# Shaping a minibinder against SdhE

SdhE is a small FAD assembly factor from Gammaproteobacteria. The site addressed here is a positively charged helix near its N-terminus, together with the flanking loops. All structures and binding effects described below are computed, and none has been measured.

Target sequence: MSEVLPVGKLRWRCRRGVRELDVLLTRFLDQTYDTLSNSQKLAFCSLLEVQDPIIMDWIFARSSSDEEDVQDIVKQLAKLVD

Starting binder: SFDLDIDFSPRQREIYEENYNRIRNIIEDAYRETSSARLRIRLIERRLDAMMEGAEDDAYVAMNKIVDKLQ

Folding the sequences together gives this model.
């Protein structure tokens, strides 16, 4: 079960080793995360537990998360893509 | 804590200063060990994650700053 992470660990978890994800997740953390409700923050933290290829498939709409709150986060991330 | 980092506490600065050279060495060693960018990034992340096992959040904040500066 995911929980809201402390900010330092959260930022660390945004480092995926895939440049596109690193930029996108870190930008979201810097620009949007603090405005989220607690349930939305939990959804973001849950997303960080997902494998990179699956996150990329979701962001580029090749598939979607079955969890509504996670899919809402994915939609917000997709808006930050060029 | 200073003009440059409004959230950088004395504890975070202490950890930053104590670990900067070690992190730099980990990164430089990875460049020497492999020419593949993909493998190098994975190697660095694995070694840094091993250092962070059980770490307090001040350590994560400091390490983020070190990695940002070096990469």
């Amino acid at each position: 079960m995911s929980e809201v992470l402390p900010v330092g660990k959260l930022r660390w978890r945004c480092r995926r080793g895939v440049r596109e994800l690193d930029v996108l997740l870190t930008r979201f953390l810097d620009q949007t995360y603090d405005t989220l409700s607690n349930s939305q923050k939990l959804a973001f933290c849950s997303l960080l537990e997902v494998q990179d290829p699956i996150i990329m498939d979701w962001i580029f709409a090749r598939s979607s998360s079955d969890e509504e709150d996670v899919q809402d986060i994915v939609k917000q991330l997709a808006k930050l893509v060029d | 804590s200073f003009d440059l980092d409004i959230d950088f506490s004395p504890r975070q600065r202490e950890i930053y200063e104590e670990n900067y050279n070690r992190i730099r060495n980990i990164i430089e060693d990875a460049y020497r060990e492999t020419s593949s960018a993909r493998l190098r990034i994975r190697l660095i992340e694995r070694r840094l994650d091993a250092m962070m096992e059980g770490a307090e959040d001040d350590a994560y904040v400091a390490m983020n700053k070190i990695v940002d500066k070096l990469q």

The 71-residue binder meets the site with its second and third helices, which gather around the target's Trp12 and reach its Arg15. Each step mutates the incumbent, the best binder so far, and is judged against it.

## Beside the target's Trp12 and Arg15

The first step puts asparagine in place of Asp49, on helix 2, and predicted binding is improved. Both side chains hydrogen-bond to the target's Trp12, so the contacts alone do not explain the gain. A neutral amide may be easier to bury beside the ring than a charged carboxylate. Asn49 joins the incumbent.

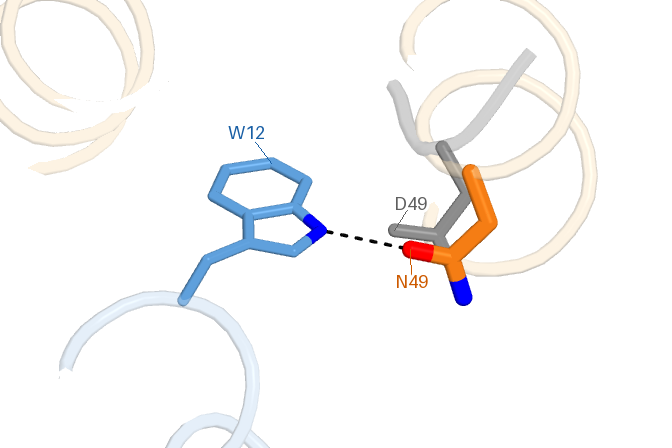
Asparagine in place of Asp49 beside target Trp12, with the old side chain gray, the new one orange and the target's residues blue. Here and below, any dashes link polar atoms that lie close in one sampled model; some don't hold up in repeat predictions, and the text doesn't count them.

With glutamate in place of Pro10 and aspartate in place of Asn64, the design ranks far lower. Binder position 10, on helix 1, has no lasting contact either way. Asp64, on helix 3, forms a salt bridge with target Arg15 but gives up the asparagine's packing on Trp12 and its hydrogen bond to the Gly8 backbone. Aspartate lacks the amide's donor group, a plausible cause, though the two mutations are not separated.

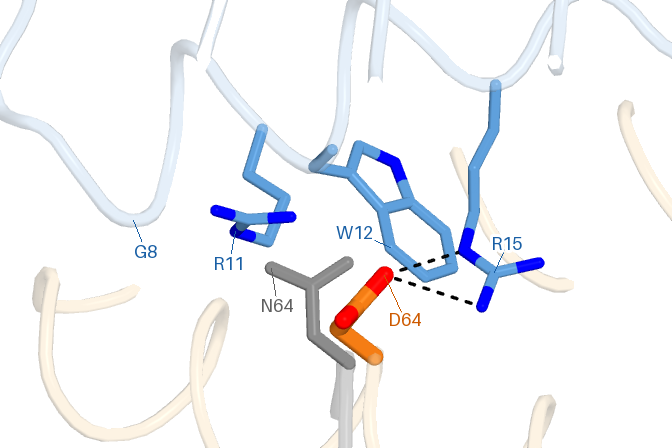
Aspartate in place of Asn64, with target Gly8, Arg11, Trp12 and Arg15.

Glutamate in place of Asp68, on helix 3, leaves predicted binding essentially unchanged. The longer side chain drops its salt bridge to target Arg15, and the binder's Val67 stops packing there, but its Glu45 picks up a salt bridge to the same arginine. One acid appears to cover for another. The incumbent keeps Asp68.

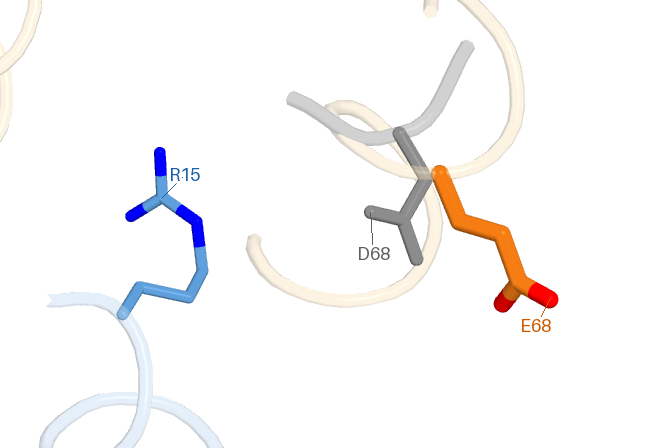
Glutamate in place of Asp68, with target Arg15.

## The two ends of the target helix

Next come isoleucine in place of Asp57 and tryptophan in place of Met63, both on helix 3, and predicted binding is sharply reduced. Asp57 hydrogen-bonds to the backbone of target Gly8 and Lys9, at the start of a helix, where exposed NH groups welcome a carboxylate. Isoleucine packs there but cannot accept those bonds. Trp63 touches target Trp12 as methionine does, while the binder's Met52 loses that contact. Either mutation could contribute.

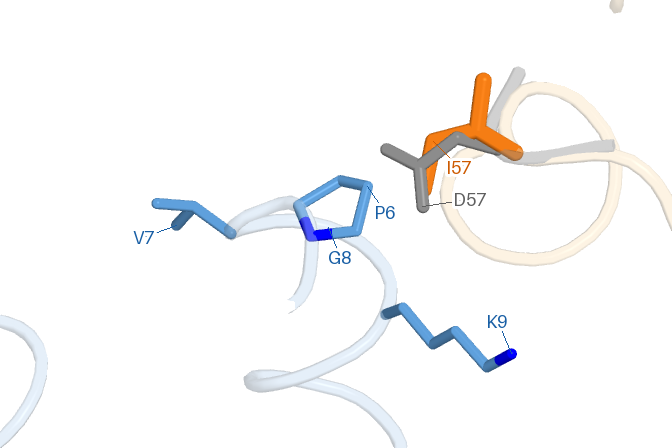
Isoleucine in place of Asp57, with target Pro6, Val7, Gly8 and Lys9.

A step with aspartate in place of Asn25, phenylalanine in place of Arg38 and tyrosine in place of Glu45 ranks higher. Positions 25 and 38 have no persistent target contact before or after. On helix 2, however, Glu45 only grazes target Arg15 and Arg16, whereas Tyr45 lies against Trp12, Arg15, Arg16 and Gly17. That broader surface is the likeliest benefit, despite Met52 slipping off Trp12, but it is not isolated. All three mutations are carried forward.

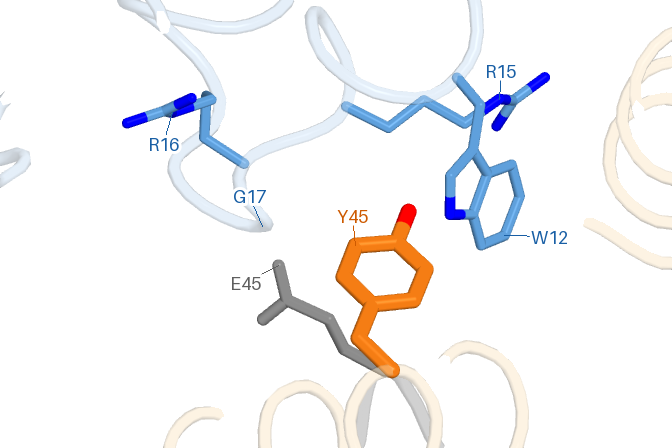
Tyrosine in place of Glu45, with target Trp12, Arg15, Arg16 and Gly17.

Combining aspartate in place of Tyr45, tyrosine in place of Leu48 and isoleucine in place of Asp57 greatly reduces predicted binding. The model finds no reliable placement for the binder, so only the old contacts can guide us. The step removes the ring at 45, enlarges a helix 2 residue lying against target Trp12, and takes away Asp57's backbone hydrogen bonds.

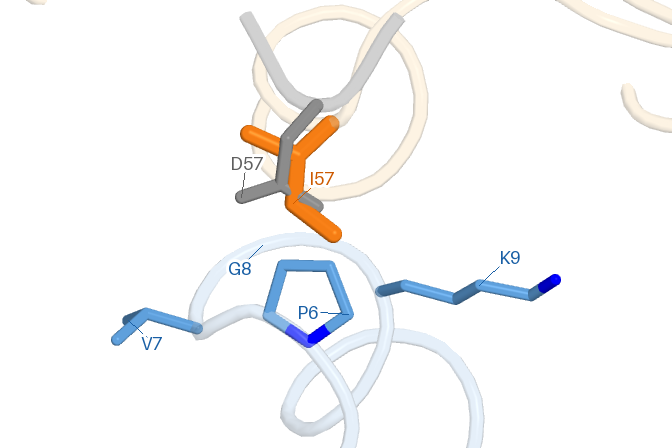
Isoleucine in place of Asp57, overlaid on the incumbent's pose, with target Pro6, Val7, Gly8 and Lys9.

## The rim of the target's Trp12 and the binder's tail

Lysine in place of Leu48, serine in place of Asn49 and tryptophan in place of Tyr60 together rank much lower. Again the binding arrangement is uncertain. All three original residues touch target Trp12, and Tyr60, on helix 3, also covers Gly8 and Lys9. Changing charge, reach and bulk at once probably spoils the fit around the ring.

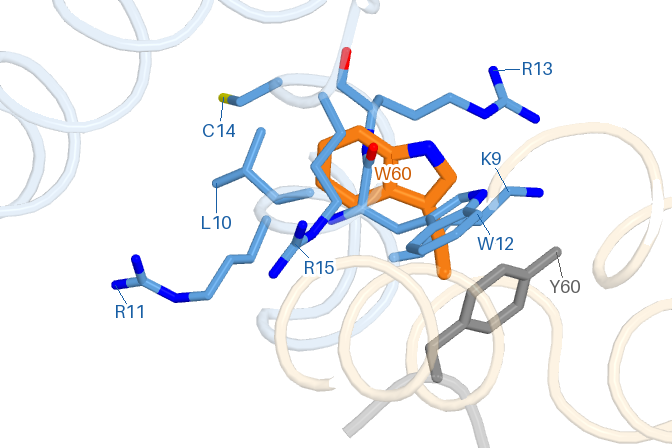
Tryptophan in place of Tyr60, overlaid on the incumbent's pose, with the target stretch from Lys9 to Arg15.

Phenylalanine in place of Ala59, along with glutamate in place of Gln71, improves predicted binding. Phe59, on helix 3, stays clear of the target, as the alanine does. At the binder's tail, Gln71 merely brushes target Arg15, while Glu71 forms a salt bridge with it.

Helix 2 also adjusts: Phe38 and Arg42 take over packing on target Gly17 from Ile41 and Tyr45, Tyr45 leaves Arg16, and Arg42 hydrogen-bonds to the Arg15 backbone. The added charge pair is an appealing explanation, but Phe59 may help indirectly. Both mutations enter the incumbent.

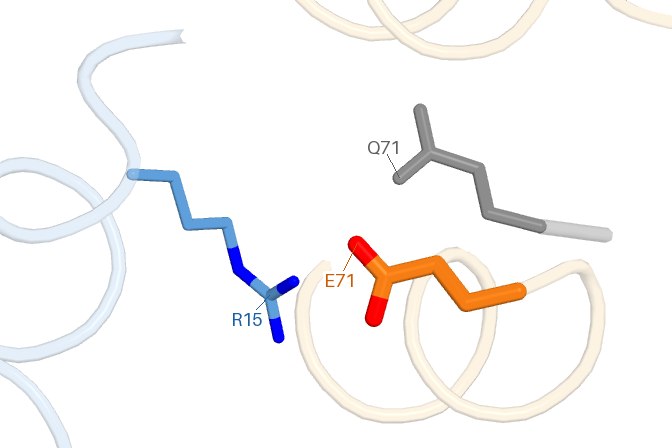
Glutamate in place of Gln71, with target Arg15.

## The face of helix 2

The design ranks far lower with leucine in place of Tyr45 and isoleucine in place of Met52. In the incumbent, Tyr45 packs on target Trp12 and Arg15 and hydrogen-bonds to Trp12, including its backbone, while Met52 again rests on Trp12. Neither replacement holds a contact, the binder shifts, and Arg42 loses its hold on the target. Hydrophobicity alone seems insufficient without the right reach and polar groups.

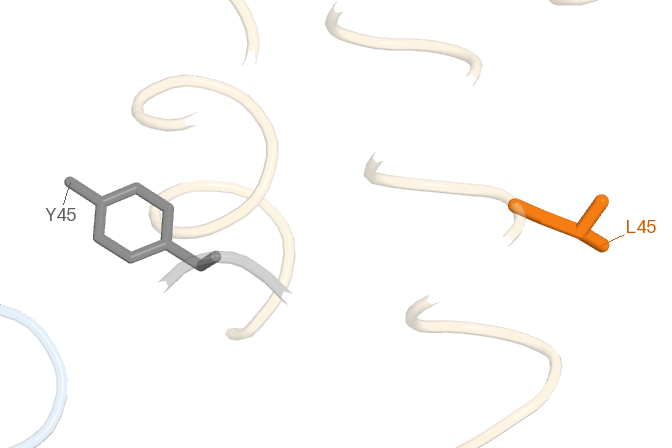
Leucine in place of Tyr45, with the old binder overlaid on the new pose and no target residue near enough to draw.

Predicted binding is also strongly reduced by arginine in place of Leu48 with serine in place of Glu71. No trustworthy complex emerges. The pair puts a charge where leucine meets target Trp12 and removes an acid that pairs with Arg15, both plausibly costly against a positive site.

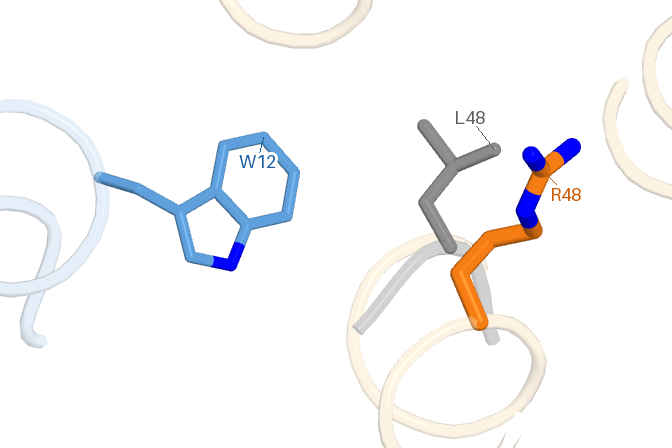
Arginine in place of Leu48, overlaid on the incumbent's pose, with target Trp12.

Lysine in place of Leu48, on its own, ranks far lower. This single mutation is enough to leave the binder without a well-defined position. Leucine offers target Trp12 a compact, nonpolar surface, whereas lysine would probably have to bury its charge. It could by itself account for the earlier result that includes it.

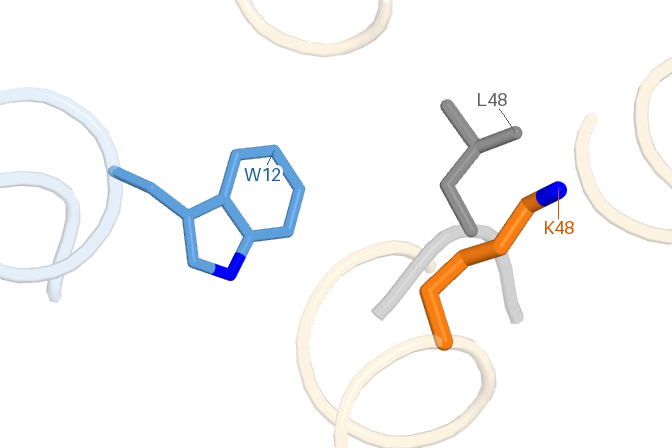
Lysine in place of Leu48, with target Trp12.

## Where helix 3 meets the target's Trp12

A step with arginine in place of Leu48, isoleucine in place of Asn49 and phenylalanine in place of Tyr60 cuts predicted binding steeply. The model cannot settle on a complex. Isoleucine cannot supply Asn49's hydrogen bond to target Trp12, and position 48 is again charged, so this step says little about whether Tyr60 needs its hydroxyl.

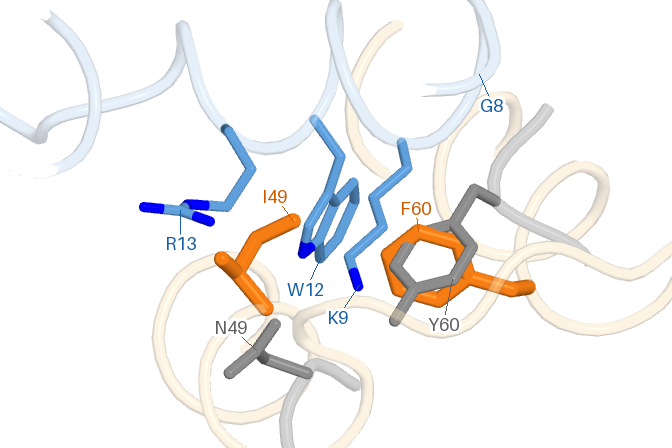
Phenylalanine in place of Tyr60 and isoleucine in place of Asn49, overlaid on the incumbent's pose, with target Gly8, Lys9, Trp12 and Arg13.

Leucine in place of Tyr60 alone also ranks much lower, with no dependable placement on the target. Tyrosine spans target Gly8, Lys9 and Trp12. Because glycine has no side chain, a flat ring can lie close to the helix there, and a shorter, branched leucine presumably cannot cover the same ground.

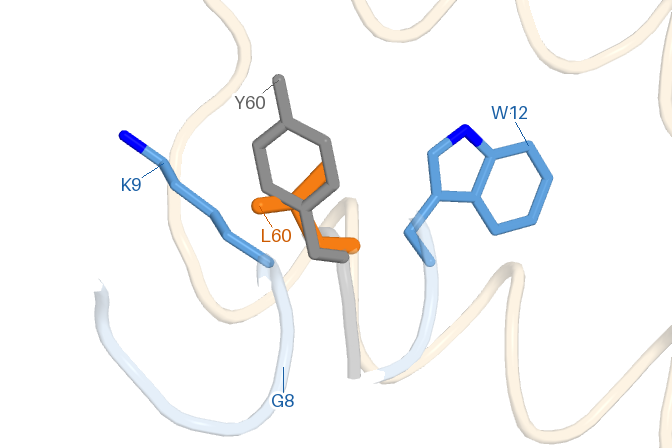
Leucine in place of Tyr60, with target Gly8, Lys9 and Trp12.

Glycine in place of Val67 brings a large reduction in predicted binding. Valine packs against target Trp12 and Arg15, while glycine offers only a backbone hydrogen bond to Arg15. Helix 2 rearranges too: Tyr45 loses its bond to the Trp12 backbone and Arg42 finds new partners, including target Asp52. These evidently do not compensate for the missing side chain, and glycine may also loosen helix 3.

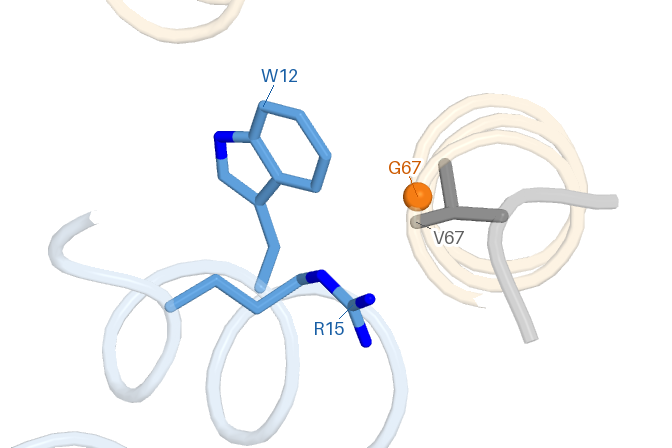
Glycine in place of Val67, with target Trp12 and Arg15.

## The edges of the site

With tyrosine in place of Phe38 and arginine in place of Met52, the design ranks lower. Tyr38 keeps the packing on target Gly17 and adds hydrogen bonds to the backbone of Gly17 and Val18. Arg52, though, trades packing on Trp12 for a position near the target's like-charged Arg13, and Tyr45 loses a hydrogen bond to Trp12. Repulsion may outweigh the new bonds, but Tyr38 is not tested alone.

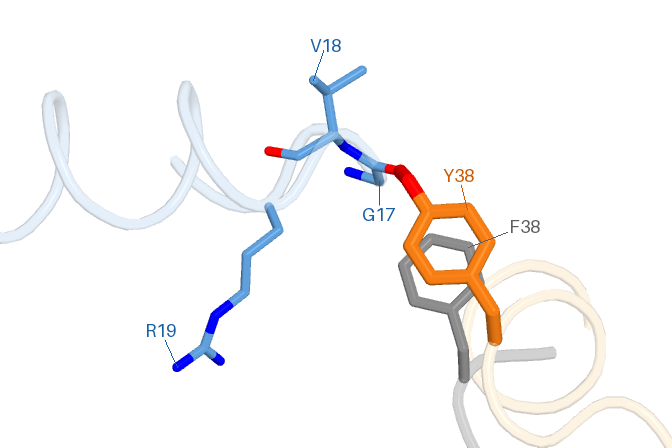
Tyrosine in place of Phe38, with target Gly17, Val18 and Arg19.

Arginine in place of Asp57 reduces predicted binding drastically, and the binder's position becomes uncertain. Like isoleucine before it, arginine cannot accept hydrogen bonds from the backbone of target Gly8 and Lys9. It also brings positive charge to a helix end that generally prefers negative charge.

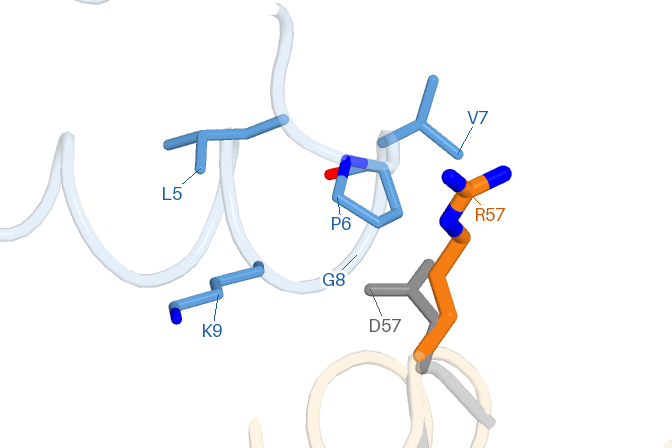
Arginine in place of Asp57, overlaid on the incumbent's pose, with the target stretch from Leu5 to Lys9.

Leucine in place of Met52 leaves predicted binding about the same. Both pack against target Trp12, suggesting some freedom among nonpolar side chains that can reach the ring. The incumbent retains methionine.

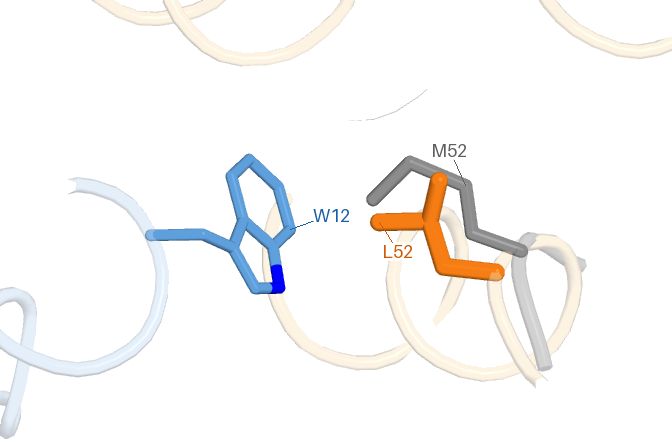
Leucine in place of Met52, with target Trp12.

## What the target asks of a binder

The best design overall carries Asp25, Phe38, Tyr45, Asn49, Phe59 and Glu71. It ranks far higher than the start, and its interface is predicted with confidence.

Final binder: SFDLDIDFSPRQREIYEENYNRIRDIIEDAYRETSSAFLRIRLIYRRLNAMMEGAEDDFYVAMNKIVDKLE

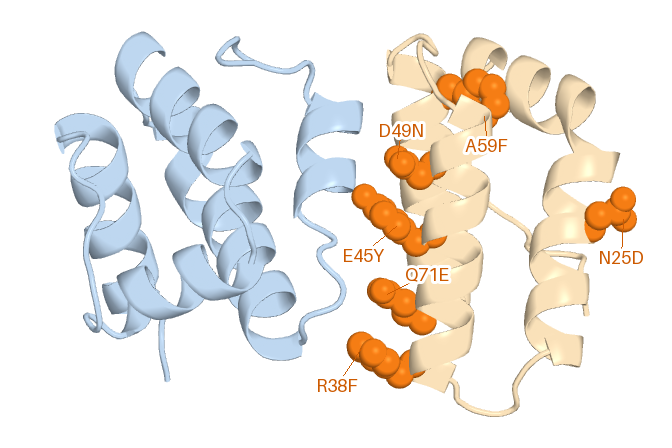
The whole final complex, with the target pale blue, the binder pale orange and side chains that differ from the start as orange spheres.

The predictions favor a close-fitting enclosure for the target's Trp12. Single mutations support the binder's nonpolar Leu48, aromatic Tyr60, space-filling Val67 and neutral Asn49, while position 52 accepts methionine or leucine. Combined mutations also point to Tyr45 and Asn64, which each join packing with hydrogen bonds.

Around this core, the predictions favor Asp57 at the start of the target helix, acidic side chains at binder positions 68 and 71 near target Arg15, and Phe38 and Arg42 against target Gly17. They disfavor positive charge at binder positions 48 and 57, and probably 52, as well as smaller side chains at 60 and 67 and, most likely, at 45.